# Designing a nanobody against a Pseudomonas acyl-CoA dehydrogenase family protein

The target is an acyl-CoA dehydrogenase family protein from Pseudomonas aeruginosa, possibly just one domain of it.

Target sequence: MDFNLDDSQKKLARQIAETCRERLPERPTAHFSPEQWAVCGEAGLLGLSIPRDYGGQGLGALSTAVAMHAFGHSCADMGLVFAAAAHQFACAMPIVEFASESLRRDLLPKMASGCCR

Starting nanobody, numbered sequentially rather than by an antibody scheme: QVQLVESGGGSVQAGGSLRLSCVASGDTLDDYIVGWFRQAPGKEREGVAALNGVIRRPYYADSVKGRFTVSLDNAKNTVYLQMNSLKPEDTALYYCAATLQFTTRWYLERLYKYWGQGTQVTVSA

The two are predicted to dock like this:
Amino acid sequence: MDFNLDDSQKKLARQIAETCRERLPERPTAHFSPEQWAVCGEAGLLGLSIPRDYGGQGLGALSTAVAMHAFGHSCADMGLVFAAAAHQFACAMPIVEFASESLRRDLLPKMASGCCR
Amino acid sequence: QVQLVESGGGSVQAGGSLRLSCVASGDTLDDYIVGWFRQAPGKEREGVAALNGVIRRPYYADSVKGRFTVSLDNAKNTVYLQMNSLKPEDTALYYCAATLQFTTRWYLERLYKYWGQGTQVTVSA
Repeated sequence: MDFNLDDSQKKLARQIAETCRERLPERPTAHFSPEQWAVCGEAGLLGLSIPRDYGGQGLGALSTAVAMHAFGHSCADMGLVFAAAAHQFACAMPIVEFASESLRRDLLPKMASGCCR
Repeated sequence: QVQLVESGGGSVQAGGSLRLSCVASGDTLDDYIVGWFRQAPGKEREGVAALNGVIRRPYYADSVKGRFTVSLDNAKNTVYLQMNSLKPEDTALYYCAATLQFTTRWYLERLYKYWGQGTQVTVSA
């Protein structure tokens, strides 16, 4: 584990933690919540590495990892965090890397906002 | 706790330029999203531009894209709104505001906890 996050990465973690504290549940839920998913999309947590031209945050790999670590640390609902991770890394990033431009334009903005899985 | 003071407003003819400043004290703005909002007489206040200082991400309303630029000077703890190609429709009271939240919905006033007093911009035809 790299012990030397730069100042901007520490600040990103603080922004994520504040957002989770204010807008996400204080306790775990037993099942998927569309309302919490919408909060994640609104916050930009569903498209951290999706390029900004497609509606994502455009973060690099290290900053994305910092953001996801802060999200996982700050959110009481681990199912929500796992769903967000799968959404981004199992679904969206393959589309970023391998899909046609037409398909990227159709799907990635919806995935970043949380409207499409 | 952050206190925000706007300056740089004034009168200019259409096609002209102005640069608004939002100076902060009490905390550093590179921890925040800093938003610029405006309210024309008889209209609702609306988001104009914002900058997430942490990830260096600017946002713009469609009505100002290509004409306005938001930037941050960390040394002066100041966010600027450079307004070029001004139109009479840009006439409004301009406010800066700050939030610690990570969000893509930069235009939602209710997310912003800290507000300046506003500076008047008037664009004559």

All structures and binding effects here come from computation, not measurement.

## CDR2 and its CDR1 neighbours

If Ile33Val and Ile55Leu are introduced, predicted binding is about unchanged, so the starting design remains the reference, the best design so far. Either residue at 33 only grazes target Gln15. Leu55 gives up Ile55's packing against target Leu59 and its backbone hydrogen bond to target Arg52, and binder Asn52 loses its hydrogen bond to target Gln15, all at little apparent cost.

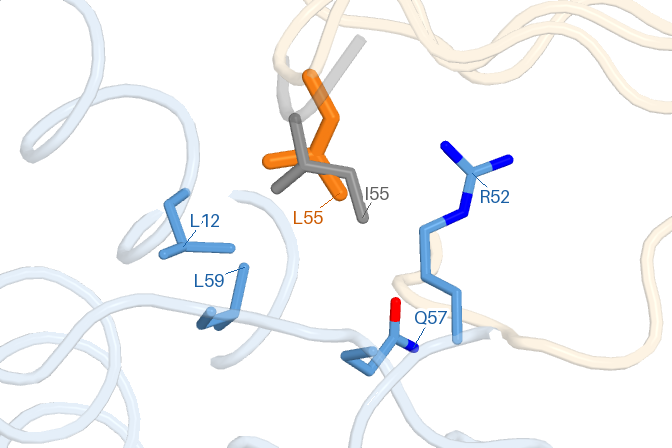
Ile55Leu beside target Leu12, Arg52, Gln57 and Leu59, with the old side chain gray, the new one orange and target residues blue. Dashes in these pictures mark polar contacts in a single prediction; the discussion ignores those that don't recur across predictions.

Asn52Phe probably leaves the nanobody binding far less tightly. The ring cannot replace the amide's hydrogen bond to target Gln15, and the mutant cannot be placed reliably on the target. Since the previous mutant tolerates losing that bond, bulk is the likelier problem.

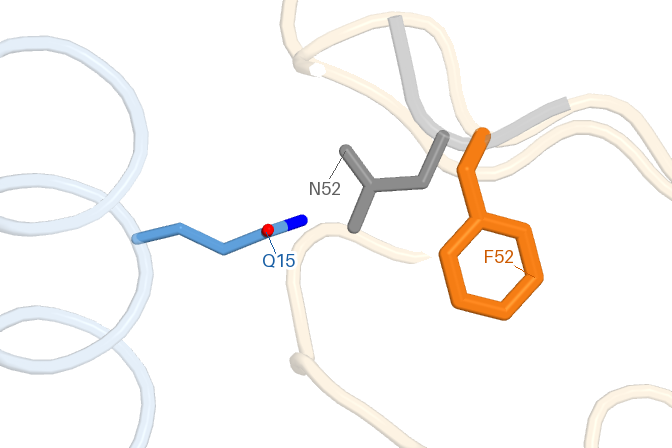
Asn52Phe beside target Gln15.

The predicted affinity of the mutant with Val54Ile and Arg57Gly comes out behind the reference. Val54 sits against target Lys11, Leu12 and Gln15, while Arg57 lies against target Arg52 and hydrogen bonds to target Gly56 and Gln57. Isoleucine may crowd the helix and glycine removes a side chain, but the binding mode is uncertain and neither substitution can be singled out.

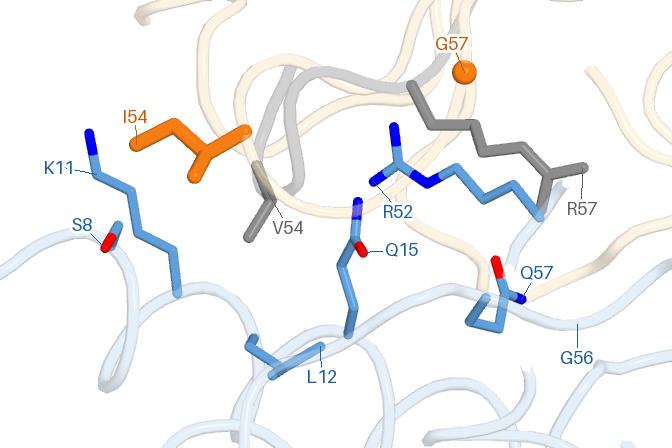
Val54Ile and Arg57Gly laid onto the reference pose, near target Lys11, Leu12, Gln15, Arg52 and Gln57.

## CDR3 and the surface around target Gln15

If the binder takes on Thr103Trp, its engagement will likely be impaired. Thr103 only brushes target Glu42 and Ala43, but light contact need not mean room for an indole. No dependable pose emerges to confirm crowding.

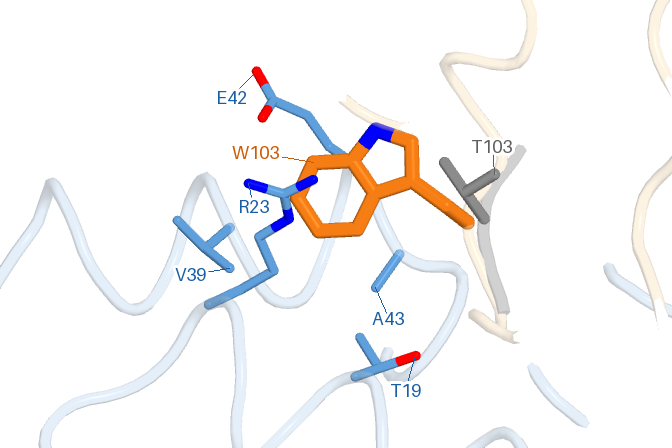
Thr103Trp with target Thr19, Arg23, Val39, Glu42 and Ala43.

Tested together, Phe102Tyr and Thr104Asp should come out behind the reference. Phe102 nestles among target Leu12, Ile16, Leu45 and Leu48, a greasy setting for a hydroxyl. Thr104 hydrogen bonds to the backbone of target Glu42, whose charge could repel an aspartate. Either could be responsible, and the modelled complex is too uncertain to say.

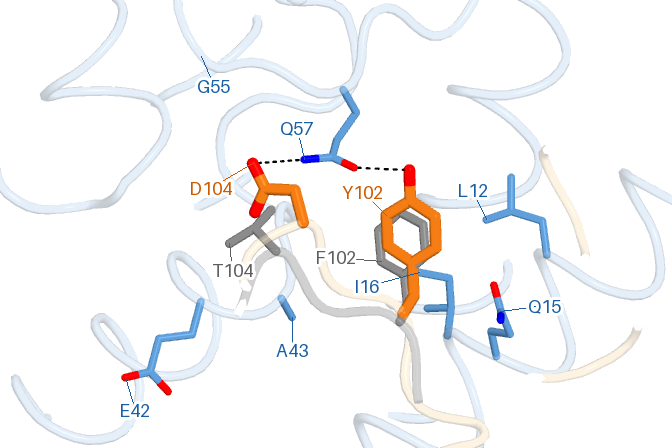
Phe102Tyr and Thr104Asp with target Leu12, Gln15, Ile16, Glu42 and Gln57.

With Thr28Ser and Asn52Ser, the computed verdict is weaker binding. Thr28 hardly reaches target Lys11, whereas Asn52 bonds to target Gln15. Serine may be too short to stand in at 52, though a double mutant without a reliable pose cannot establish that.

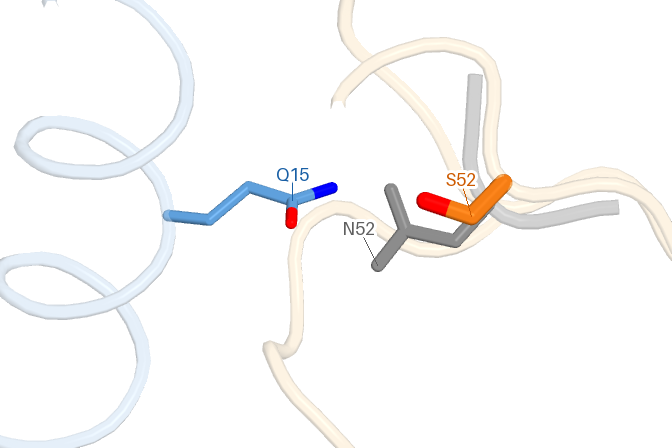
Asn52Ser beside target Gln15.

Asn52Met with Phe102Trp probably leaves binding much weaker. The pair removes the amide facing target Gln15 and enlarges the ring facing target Leu12 and Ile16. Overfilling is plausible at either site, but no trustworthy placement is found.

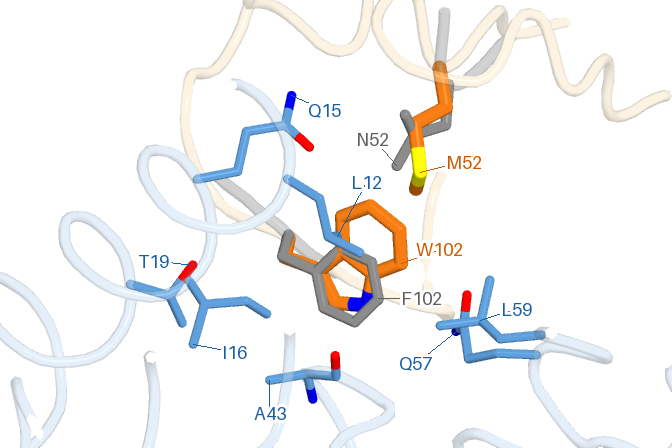
Asn52Met and Phe102Trp with target Leu12, Gln15, Ile16 and Thr19.

The modelled affinity of Phe102Leu comes out ahead, and this mutant becomes the reference. Leucine keeps the packing against target Leu12, Gln15 and Ile16 and the backbone hydrogen bond to target Thr19, while trading target Leu45, Leu48 and Gln57 for Ala43. Binder Val54, Gln101 and Leu111 gain contact with target Ser8, Glu22 and Arg23, respectively. A smaller hydrophobe may let the surrounding loops settle closer.

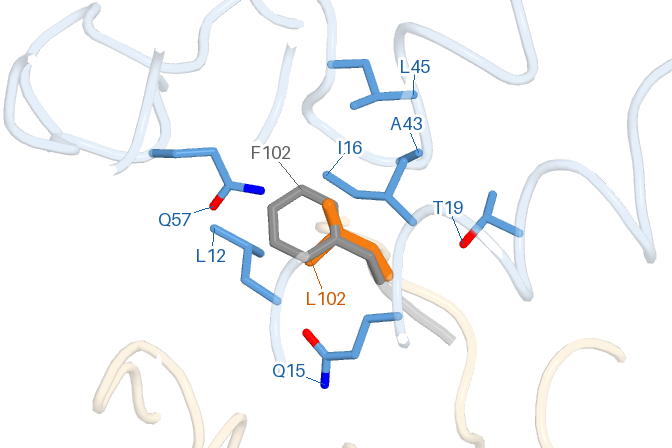
Phe102Leu among target Leu12, Gln15, Ile16, Ala43 and Leu45.

## The polar and charged contacts

With Asp31Glu, engagement will likely be preserved, and the reference stays. Asp31 forms salt bridges with target Lys11 and Arg14. The longer glutamate touches both but bridges only to Arg14, and the backbone hydrogen bond to target Gln15 goes. Keeping a negative charge here may be enough.

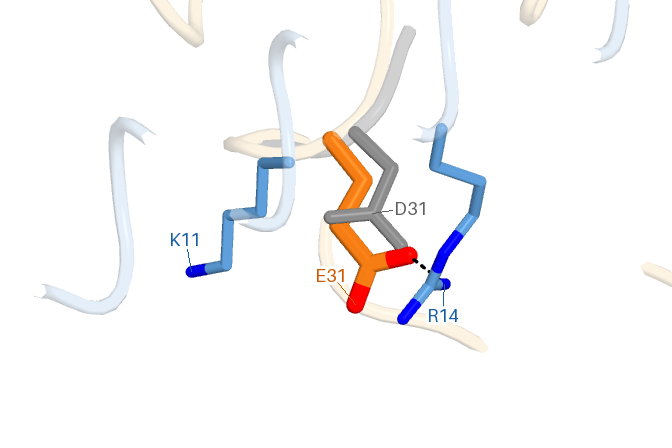
Asp31Glu with target Lys11 and Arg14.

Thr104Asn on its own should fall behind the reference. The backbone-to-backbone hydrogen bond with target Glu42 survives, but threonine's side-chain bond to that backbone is exchanged for one to target Gln57. Binder Asp30 also stops packing against target Lys11. The new bond apparently does not cover the losses.

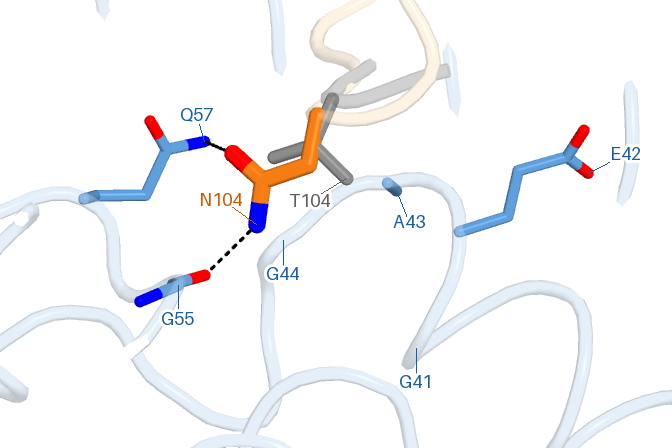
Thr104Asn with target Glu42, Gly44, Gly55 and Gln57.

If Arg57Thr is introduced, the prediction is impaired binding. Threonine removes a positive charge close to target Arg52 and still touches that residue. However, the hydrogen bonds to target Gly56 and Gln57 disappear, as does binder Ile55's backbone bond to target Arg52. Arginine's reach seems to outweigh the repulsion.

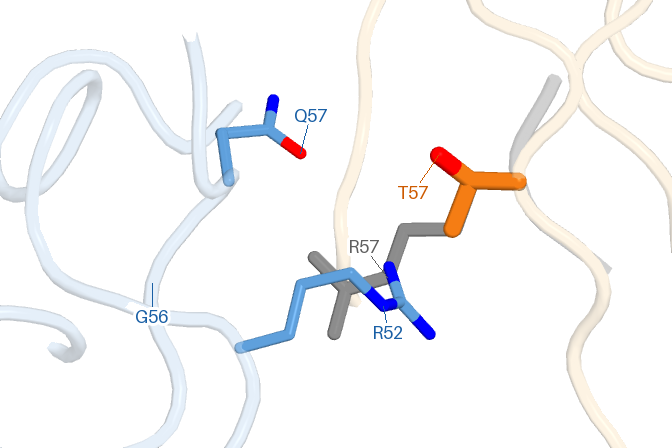
Arg57Thr with target Arg52, Gly56 and Gln57.

Arg57Tyr probably loosens binding too. The ring rests against target Arg52, but the same hydrogen bonds are lost, along with binder Asn52's bond to target Gln15 and binder Asp30's packing against target Lys11. Size alone appears unable to replace a flexible hydrogen bond donor.

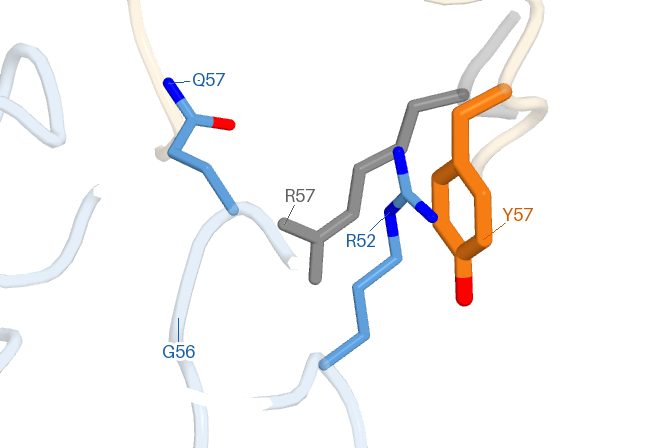
Arg57Tyr with target Arg52, Gly56 and Gln57.

The expected affinity of Asp27Ser comes out about even, and it is not carried forward. The salt bridge to target Arg14 vanishes, as does the one between binder Lys113 and target Glu22, although Lys113 also escapes the like charge of target Arg21. These ion pairs may contribute little overall, as is common where water competes.

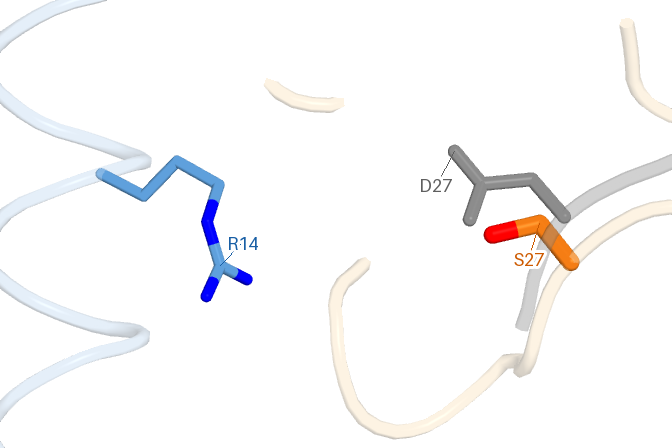
Asp27Ser beside target Arg14.

If the binder takes on Asp31Tyr, its hold will likely weaken. Tyrosine keeps the packing against target Lys11 and Arg14 and the backbone bond to target Gln15, but forms neither salt bridge. Binder Ile55 and Leu100 also lose contacts. Set beside the tolerated glutamate, this suggests that charge matters at 31.

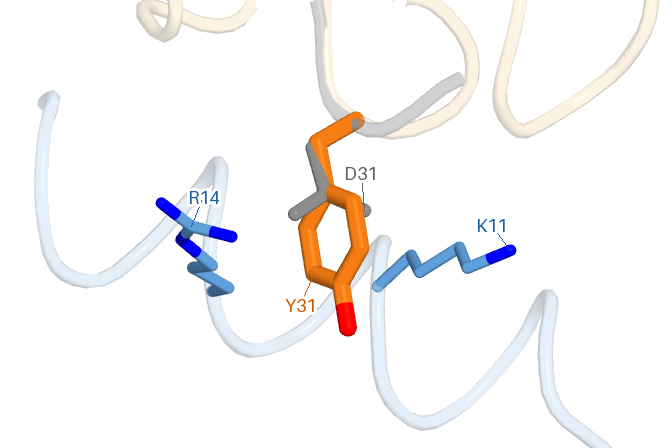
Asp31Tyr with target Lys11 and Arg14.

## CDR3 on either side of position 102

Leu100Ala with Thr104Asn should finish about level with the reference, which is retained. Alanine keeps leucine's contact with target Glu18 but not with target Arg14, and Asn104 again bonds to target Gln57. Binder Asp27 and Asp31 lose salt bridges to target Arg14 and Lys11, respectively. Since Thr104Asn alone falls behind, alanine seems to compensate, though the contacts do not show how.

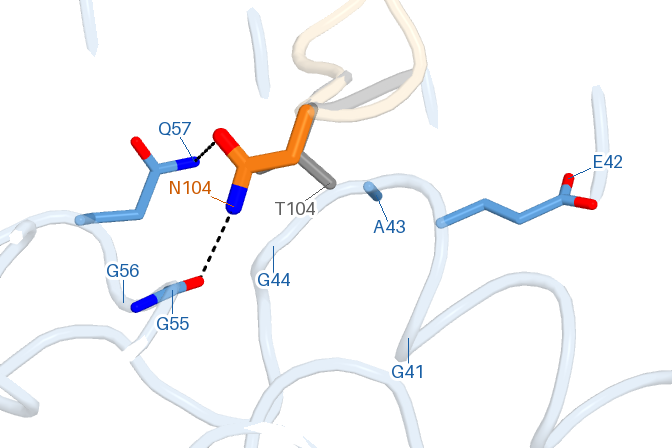
Thr104Asn in the double mutant, with target Glu42, Gly44, Gly55 and Gln57.

With Thr103Val and Thr104Asn, the computed verdict is improved binding, and both enter the reference. Valine gives up the hydrogen bond that Thr103 now makes to the backbone of target Glu42. Asn104 packs against target Gly44 and Gln57 and bonds to the backbone of target Gly55. Binder Leu102 and Arg105 gain backbone-to-backbone bonds with target Gln15 and Glu42, respectively, while a few contacts go, including binder Arg57's bond to target Gln57. Valine itself scarcely meets the target, so it may work by letting the loop seat Asn104 differently; it is not tested alone.

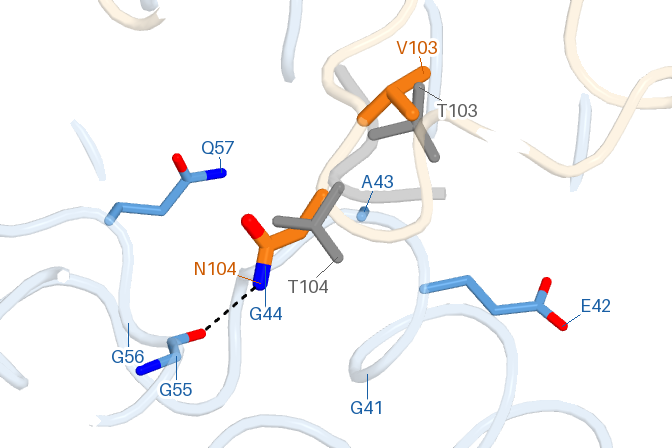
Thr103Val and Thr104Asn with target Glu42, Ala43, Gly44, Gly55 and Gln57.

On this background, Leu100Ala probably tightens binding, and it is kept. Alanine still touches target Glu18, while both it and binder Asp31 lack the earlier packing against target Arg14. No new contact explains the gain. Relief of crowding is one guess that fits both Leu100Ala mutants.

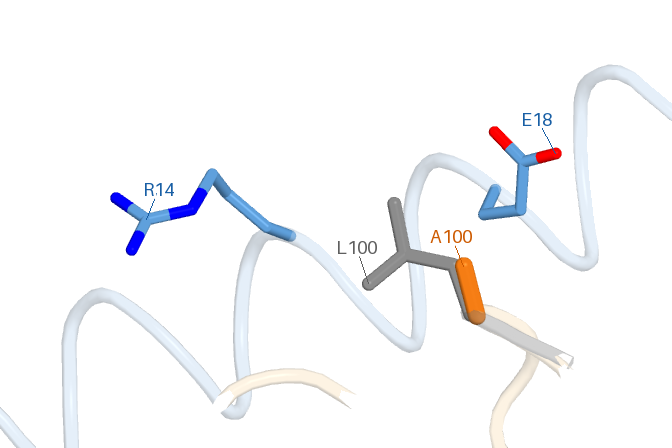
Leu100Ala with target Arg14 and Glu18.

## The interface as a whole

The best design carries Leu100Ala, Phe102Leu, Thr103Val and Thr104Asn. It has a confidently modelled interface and is predicted to bind far better than the starting nanobody.

Final sequence: QVQLVESGGGSVQAGGSLRLSCVASGDTLDDYIVGWFRQAPGKEREGVAALNGVIRRPYYADSVKGRFTVSLDNAKNTVYLQMNSLKPEDTALYYCAATAQLVNRWYLERLYKYWGQGTQVTVSA

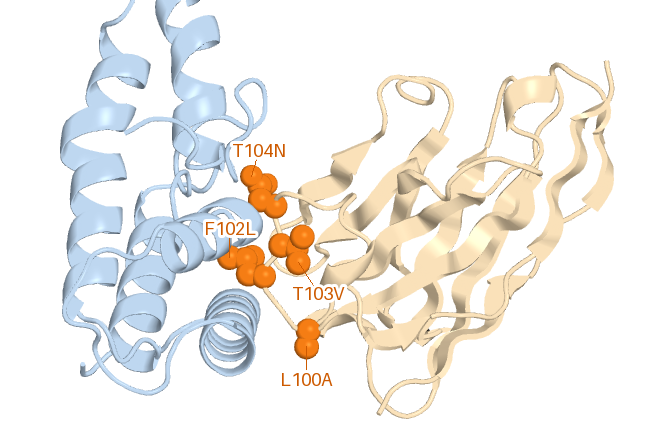
The final complex, with the target pale blue, the binder pale orange and the side chains that differ from the start as orange spheres.

In CDR3, the predictions favor modest side chains and close backbone pairing. Leucine at 102 suits the patch formed by target Leu12, Gln15, Ile16 and Ala43. Asparagine at 104, facing target Gly44, Gly55 and Gln57, is favored together with valine at 103, and in that setting alanine beats leucine at 100.

Elsewhere, they favor an acid at 31 facing target Lys11 and Arg14, asparagine at 52 by target Gln15, and arginine at 57 despite the nearby target Arg52. Binder Val54 and Ile55 supply aliphatic packing around target Leu12. The predictions argue against new or larger aromatics at 31, 52, 57, 102 and 103, since every mutant carrying one falls behind, although those at 102 are tested only alongside another substitution.